# Shaping a nanobody interface against a GFA family protein

The target was a GFA family protein from Acidocella sp., possibly a single domain of it. The binding site combined largely hydrophobic strand residues with neighbouring loops and the C-terminal tail of the sequence shown.

Target sequence: MNLPLTGGCACGQVRYECSAEPLFTAHCHCRDCQKAGGGQMSTVSGVPSAAMRLVQGETTSFHYAGSSGKGIDRHFCATCGARLFSDHAGAMPGVTFIAVGNLDEPARVTPQMHIFTASAQPWATIPPDMPQFPGMPG

Starting nanobody (VHH) sequence: QVQLVETGGGLVQAGGSLRLSCATSGFDLIRSRNGWYRQAPGKERELVASIIGYRYTIYADSVKGRFTISRDNAKNTISLEMNSLKPDDTAVYYCNIKTGSGEKANNWGQGTQVTVSS

This is the structural model for those sequences.
């Protein structure tokens, strides 16, 4: 895969790069991902936090404690509202979760599984042959 | 159909090393959880190490820094390099591939015995 991965918000004010290949890409059905995007799930790529760099602009962040209390920081563009990535995940130290839709070339990643399906909404569509896990596969 | 076959177990002195290998067929390893579990006599089966997705790895606290899980997608093999072995590592080691939810999505090998003598 050609690196860096590049992305940004809808209005162009915030830009980032990732210098490493994703650790995984998944459709996450946890309640935070549902509330963050306002839909059934969020598609995220987990990358090493050390590989992430803001190259233009700044994000606004919101801390979400979650049901575990371990927390995560959600980053978004304050001008256009685009959710870009989340970091400081207590449950997965050193991993940043990129919202895949904000990559410049989102087709370069392929979701491998559905995770946190225990909190999936009854109307959410999960293909029967797609791997799914009630929480993290672990 | 699908197959998982473990090899590489045996008897080793404390401080020694072993490399376990799991030959697989019929799986898409990148789209599954691939792992090694172990079960000592009288104990429950426990996670040793796993790979999720491309390269996200998880290790049990008791083996961190000593064991390394790896996967060769071209050869359809999952390996466990075990260094600095202790008598407490004595167990039957099982290869596991979980392709999703449900019982038939959880696939186990027959196991390979690892015995660490003091």
């Amino acid at each position: 895969m050609n690196l860096p991965l590049t992305g940004g918000c809808a209005c162009g004010q915030v830009r980032y790069e990732c210098s490493a290949e994703p650790l995984f890409t998944a459709h996450c059905h946890c309640r935070d991902c549902q509330k963050a995007g306002g839909g059934q799930m969020s598609t995220v790529s987990g990358v090493p936090s050390a590989a992430m760099r803001l190259v233009q602009g700044e994000t606004t962040s919101f801390h979400y404690a979650g049901s575990s209390g371990k927390g995560i920081d959600r980053h978004f563009c304050a001008t256009c509202g685009a959710r870009l990535f989340s970091d400081h995940a207590g449950a997965m130290p050193g991993v940043t979760f990129i919202a895949v839709g904000n990559l410049d070339e989102p087709a370069r990643v392929t979701p491998q599984m559905h995770i946190f399906t225990a909190s999936a909404q009854p109307w959410a569509t999960i293909p029967p042959d797609m791997p799914q896990f009630p929480g993290m596969p672990g | 159909q699908v197959q998982l076959v473990e090899t590489g177990g045996g008897l080793v002195q404390a401080g020694g090393s072993l490399r376990l290998s799991c030959a697989t067929s019929g799986f898409d390893l990148i789209r599954s959880r691939n792992g090694w579990y172990r079960q000592a006599p009288g104990k429950e089966r426990e996670l040793v190490a796993s790979i999720i997705g491309y390269r996200y790895t998880i290790y049990a606290d008791s083996v961190k820094g000593r064991f390394t899980i790896s996967r060769d997608n071209a050869k359809n093999t999952i390996s466990l390099e075990m260094n600095s072995l202790k008598p407490d590592d004595t167990a039957v080691y099982y290869c596991n591939i979980k392709t999703g939810s449900g019982e038939k999505a959880n696939n186990w090998g027959q196991g390979t015995q690892v015995t660490v003598s003091s």

All structures and changes in binding described here were computed, not measured. Residues are numbered sequentially along each chain, without an antibody numbering scheme.

In the starting nanobody, CDR2 residues Y54, R55 and Y56 gathered around target L23, while I52 lay against target M113 and P137. In CDR1, R31 met target Q112 and R33 reached the tail, as did K98 and S101 of CDR3. Each variant was compared with its parent, the best design up to that point.

## The binder surface facing the target's tail

The CDR1 change R33W was predicted to strengthen binding. Arginine had rested on target F133 and P137; tryptophan kept both and added M113, G135 and M136. Binder L47 and S50 also met P137, and R55 gained a hydrogen bond to the backbone of target E21. A broad aromatic ring probably suited the nonpolar tail better than a charged side chain. This variant became the parent.

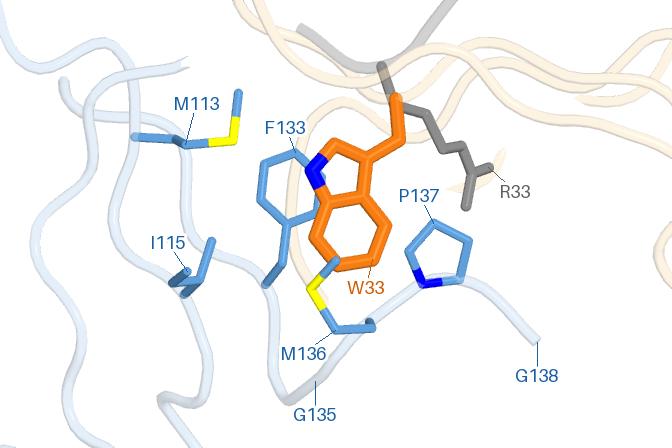
R33W, with the old side chain in gray, the new one in orange, and target residues including M113, F133 and P137 in blue. Dashes in these pictures mark polar contacts in a single prediction; only those that persist from model to model count as bonds in the text.

Predicted binding was also stronger with I58E in CDR2, which was kept. Isoleucine had contacted target P137, whereas glutamate only grazed A91. Binder W33 exchanged target M113, G135 and M136 for contact with G138 and a hydrogen bond to the P137 backbone, and binder R31 settled against target Q112. The benefit may have come from this rearrangement, since glutamate itself touched so little.

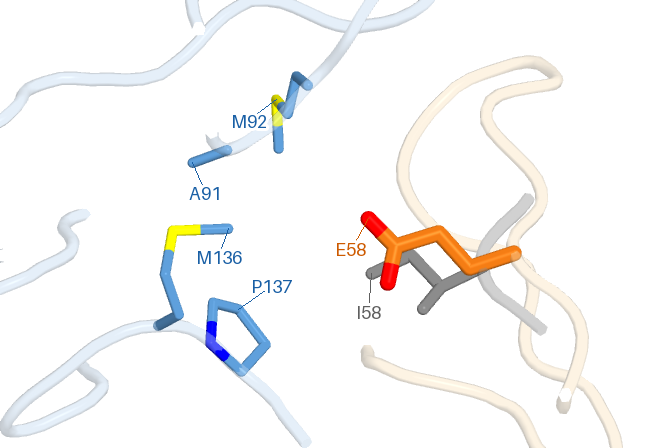
I58E with target A91, M92, M136 and P137.

The S32Y variant was predicted to bind far worse. This CDR1 serine had only brushed target M113, and with tyrosine the complex could not be modelled reliably. There may have been too little room for a ring, although no contacts could confirm this.

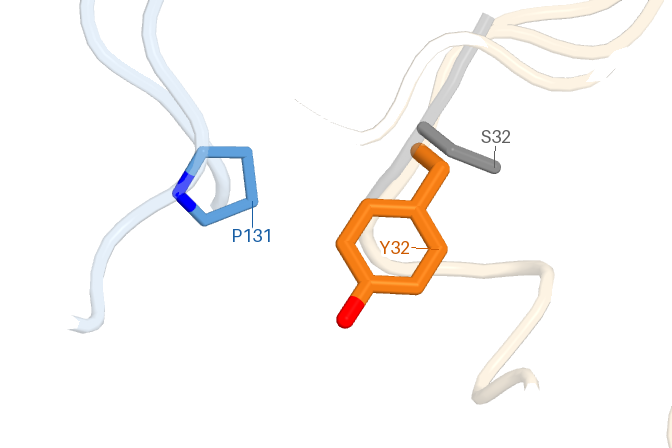
S32Y with target P131.

## CDR1 and CDR3

Together, I30T, W33Y, T99S and K104R were predicted to be beneficial, and all were carried forward. T30 made a backbone hydrogen bond to target Q112, which isoleucine had scarcely reached. Y33 stayed against target P137 and G138 but lacked tryptophan's F133 contact and hydrogen bond. S99 remained marginal, and position 104 still had no lasting contact.

Elsewhere, binder K98 gained a hydrogen bond to the target G138 backbone and binder G100 paired backbones with target Q132, while binder Y54 lost a hydrogen bond to Q112. The new backbone bonds may explain the gain, but no single change could be credited.

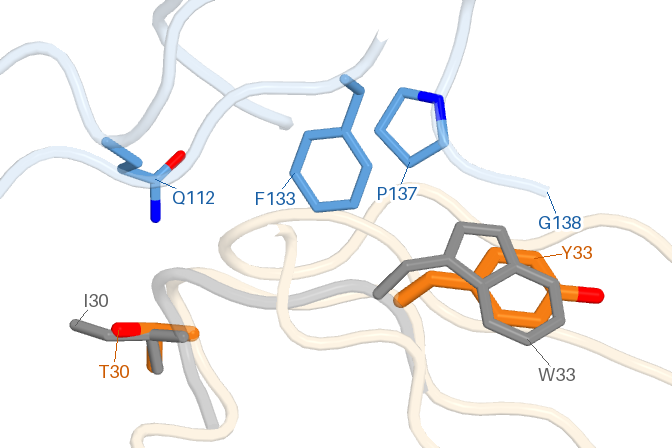
W33Y and I30T with target Q112, F133, P137 and G138.

R31W made predicted binding much weaker. Tryptophan preserved arginine's contacts with target Q112 and P131 and added T110, so lost contacts did not explain the result. A bulky hydrophobic group may have been ill suited to this partly polar patch.

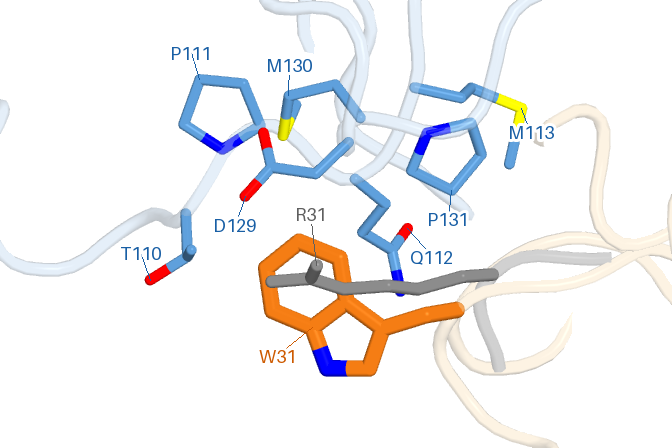
R31W with target T110, Q112, D129 and P131.

In CDR3, G102T was predicted to be neutral, and the parent was retained. Neither residue engaged the target consistently. Binder K98 lost its hydrogen bond to target G138, suggesting that this bond was not essential.

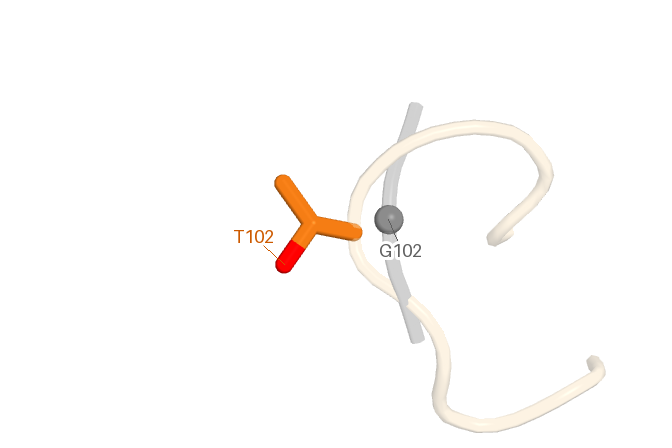
G102T, with no target residue near enough to draw.

## From the L23 strand to the tail

The combination of S32K, Y54F, K98T and S99G was predicted to be strongly deleterious. In the parent, Y54 lay against target L23 and Q112, K98 held target G138, and the serines made only glancing contacts. The variant had no dependable placement, so the cause remained unresolved. Enlarging position 32 was one possibility, given the similar result with S32Y.

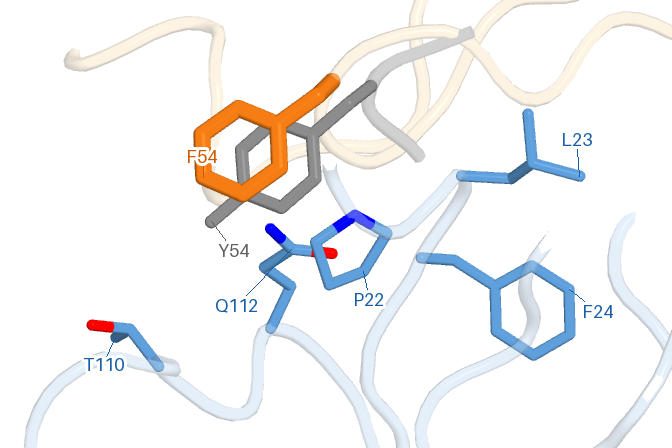
Y54F with target P22, L23, F24, T110 and Q112.

R55G was predicted to weaken binding greatly. Arginine had formed a salt bridge with target E21, a hydrogen bond to the P22 backbone and a backbone pairing with L23. Glycine retained only a faint touch on L23, and binder I52 lost target M113 and P137. Removing the side chain and freeing the backbone probably loosened CDR2 more widely.

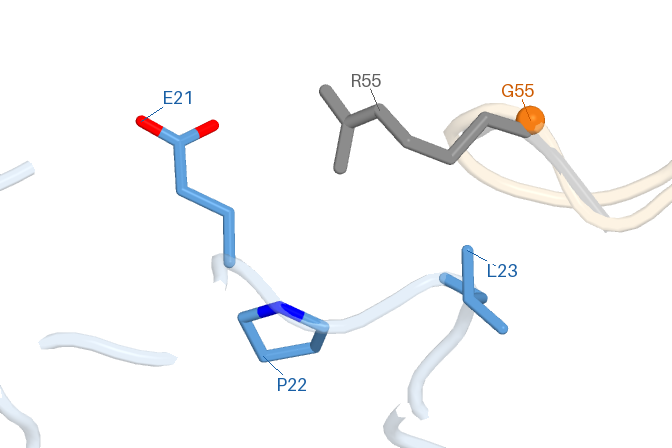
R55G with target E21, P22 and L23.

With Y33S, predicted binding was weaker. Serine still reached target P137, but neither it nor binder K98 held G138 any longer. The ring had probably provided coverage of the tail that a short side chain could not.

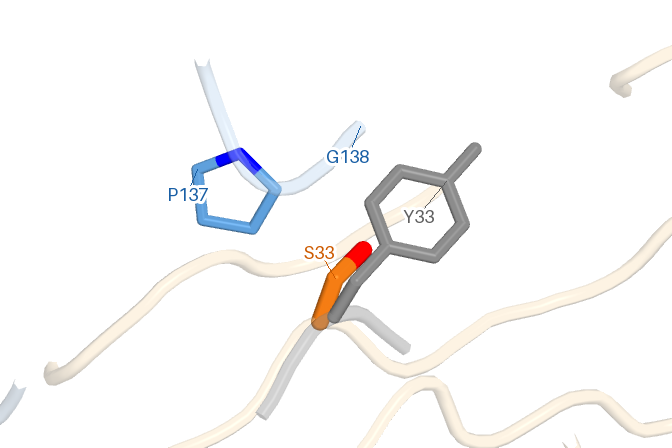
Y33S with target P137 and G138.

The Y56Q variant was predicted to bind much worse. Tyrosine had covered a hydrophobic patch formed by target L23, F24, M92 and V95. Glutamine lost only V95, but its flexible, polar side chain was presumably a poor substitute for a flat ring against the rest.

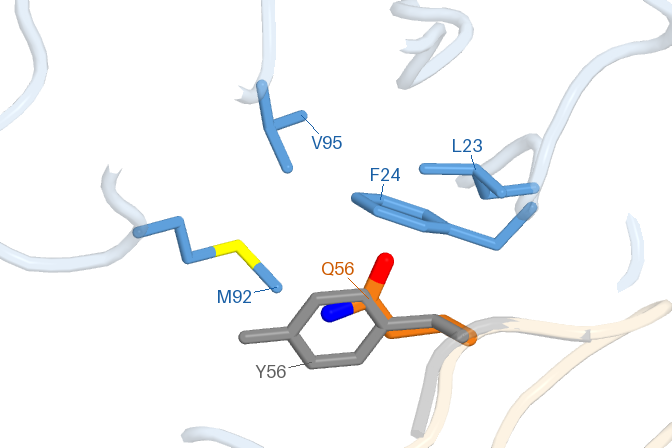
Y56Q with target L23, F24, M92 and V95.

Y33N was predicted to be deleterious. Asparagine touched target P137 and hydrogen-bonded to its backbone, but lost contact with G138, and the bond from binder K98 to G138 disappeared too. As with serine, a small polar group apparently could not replace aromatic packing.

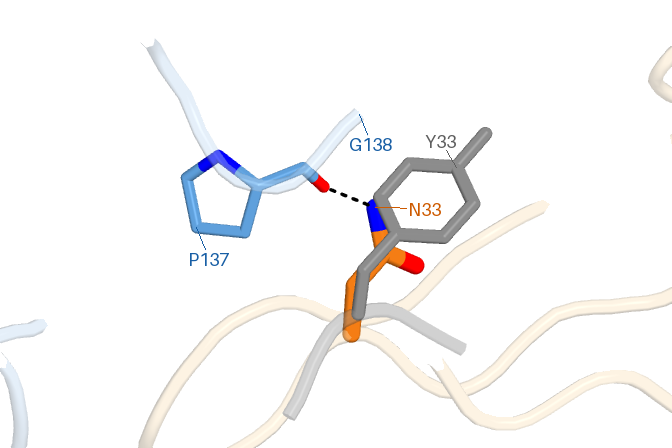
Y33N with target P137 and G138.

The CDR3 change G100N gave weaker predicted binding. Glycine had paired its backbone with that of target Q132. Asparagine still hydrogen-bonded to that backbone and added packing against Q132 and F133, but the main-chain pairing was gone. Glycine probably allowed a closer fit between the chains.

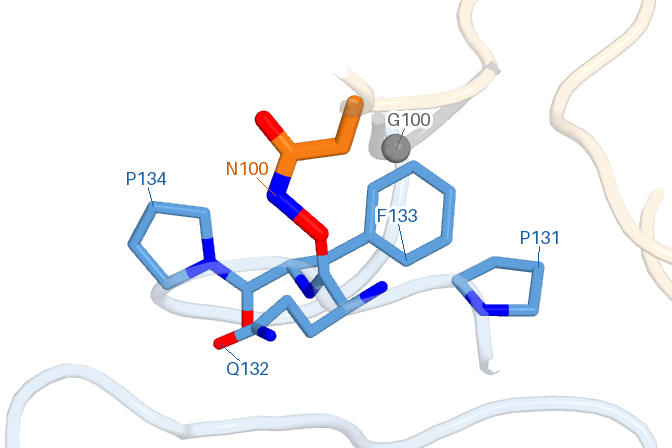
G100N with target P131, Q132, F133 and P134.

## CDR2 and CDR1 around target Q112

Predicted binding was far weaker with G53Y. Glycine had lightly touched target L23, F24, Q112 and M113, and the variant yielded no trustworthy binding geometry. A large ring here probably crowded the place where CDR2 approached the target's strands.

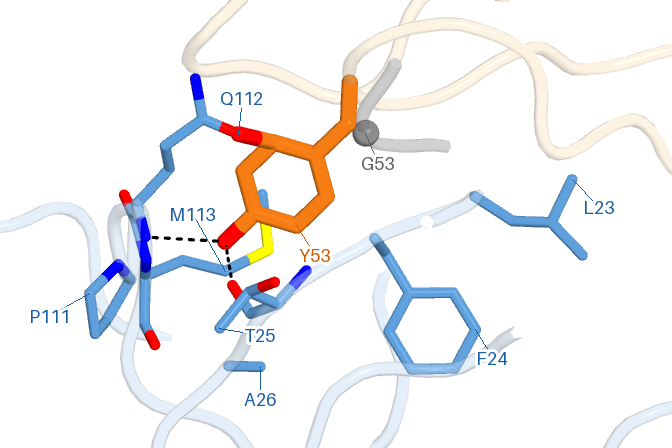
G53Y with target L23, F24, Q112 and M113.

A variant combining Y33F, I52V, Y54W and R55Y was predicted to bind about as well as the parent, and was not adopted. F33, V52 and W54 reproduced their predecessors' contacts. Y55 kept the packing and backbone pairing with target L23, replaced the E21 salt bridge with a hydrogen bond, and lost the bond to P22. A positive charge at 55 thus seemed dispensable in this setting, although gains and losses among the changes could have cancelled.

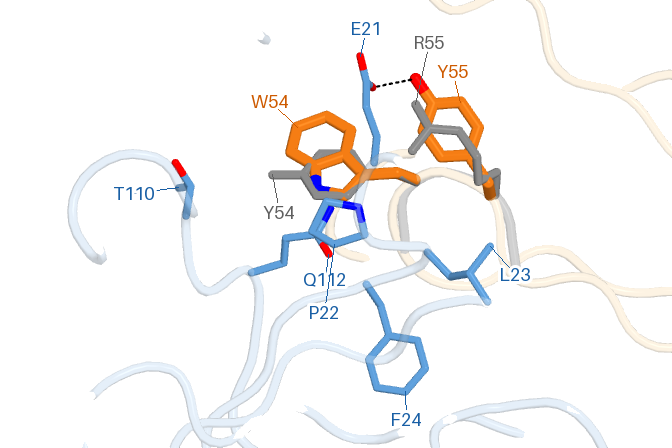
Y54W and R55Y with target E21, P22, L23 and Q112.

T30P left predicted binding essentially unchanged, so threonine stayed. Proline preserved the backbone hydrogen bond to target Q112, suggesting that main-chain placement mattered more here than the threonine hydroxyl.

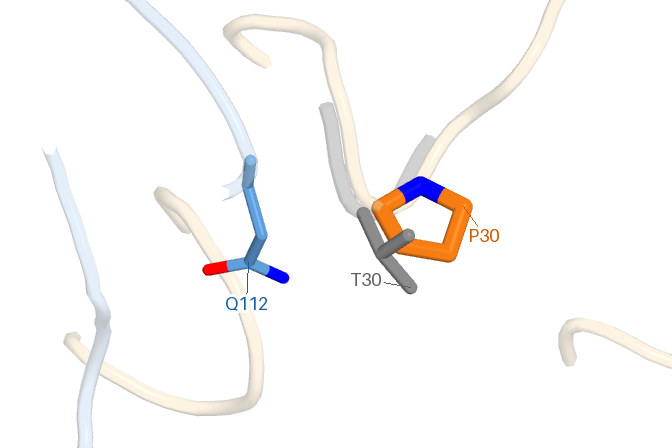
T30P with target Q112.

R31N was predicted to be neutral and was not kept. Asparagine remained against target Q112 but no longer reached P131. Neither that contact nor the positive charge appeared necessary.

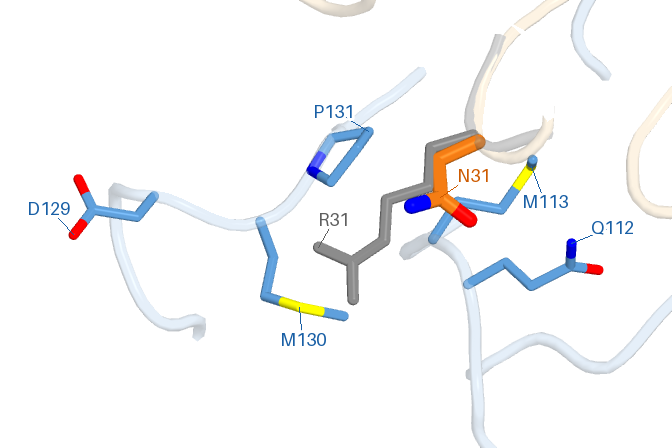
R31N with target Q112, D129 and P131.

R31L was predicted to weaken binding. Like asparagine, leucine kept target Q112 and lost P131, but binder G100 also lost its backbone pairing with target Q132. Taken with the tryptophan and asparagine variants, this suggested a preference for a polar residue at 31.

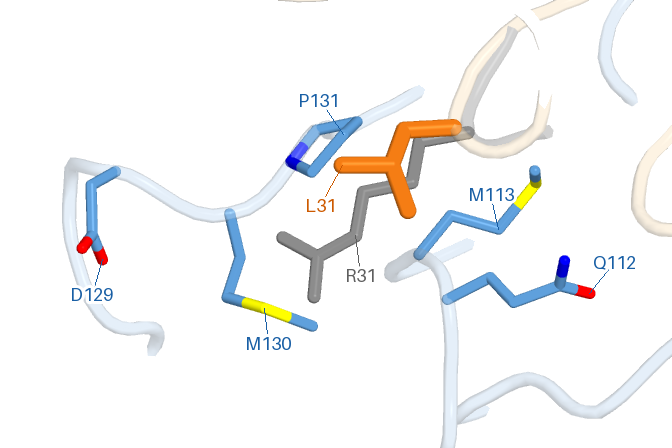
R31L with target Q112, D129 and P131.

## The whole interface

The best design carried I30T, R33Y, I58E, T99S and K104R relative to the start. It was predicted to bind far better than the starting nanobody, with moderate confidence in the modelled interface.

Best design: QVQLVETGGGLVQAGGSLRLSCATSGFDLTRSYNGWYRQAPGKERELVASIIGYRYTEYADSVKGRFTISRDNAKNTISLEMNSLKPDDTAVYYCNIKSGSGERANNWGQGTQVTVSS

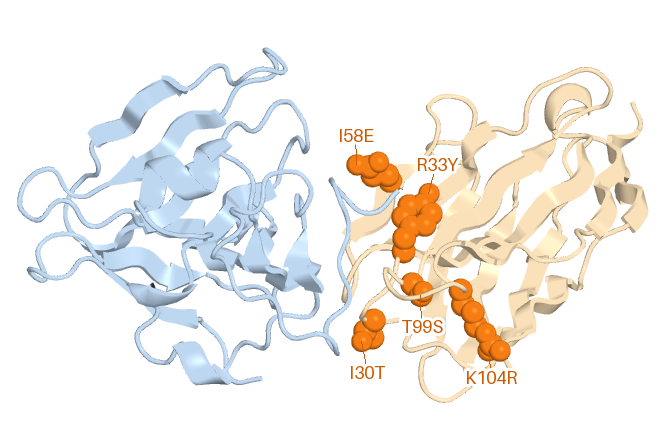
The whole final complex, with the target in pale blue, the binder in pale orange and side chains that differ from the start as orange spheres.

Against this target, the predictions favored a binder anchored by CDR2: an aromatic residue at 56 on the hydrophobic patch, and substantial residues at 54 and 55 pairing backbones with target L23, with 55 also able to bond to target E21. At the tail, they favored an aromatic ring at binder 33 over target P137 and G138, supported by a branched hydrophobic residue at binder 52, and glycine at binder 100 beside target Q132. Glutamate was preferred to isoleucine at binder 58, probably indirectly. Near target Q112, the predictions favored arginine or asparagine at binder 31 and accepted either threonine or proline at 30.

The predictions argued against bulky side chains at binder 32 and 53, hydrophobic ones at 31, smaller polar replacements for the rings at 33 and 56, and glycine at 55. Added contacts alone did not ensure stronger predicted binding; the side chain's chemistry and the fit between backbones appeared to matter more.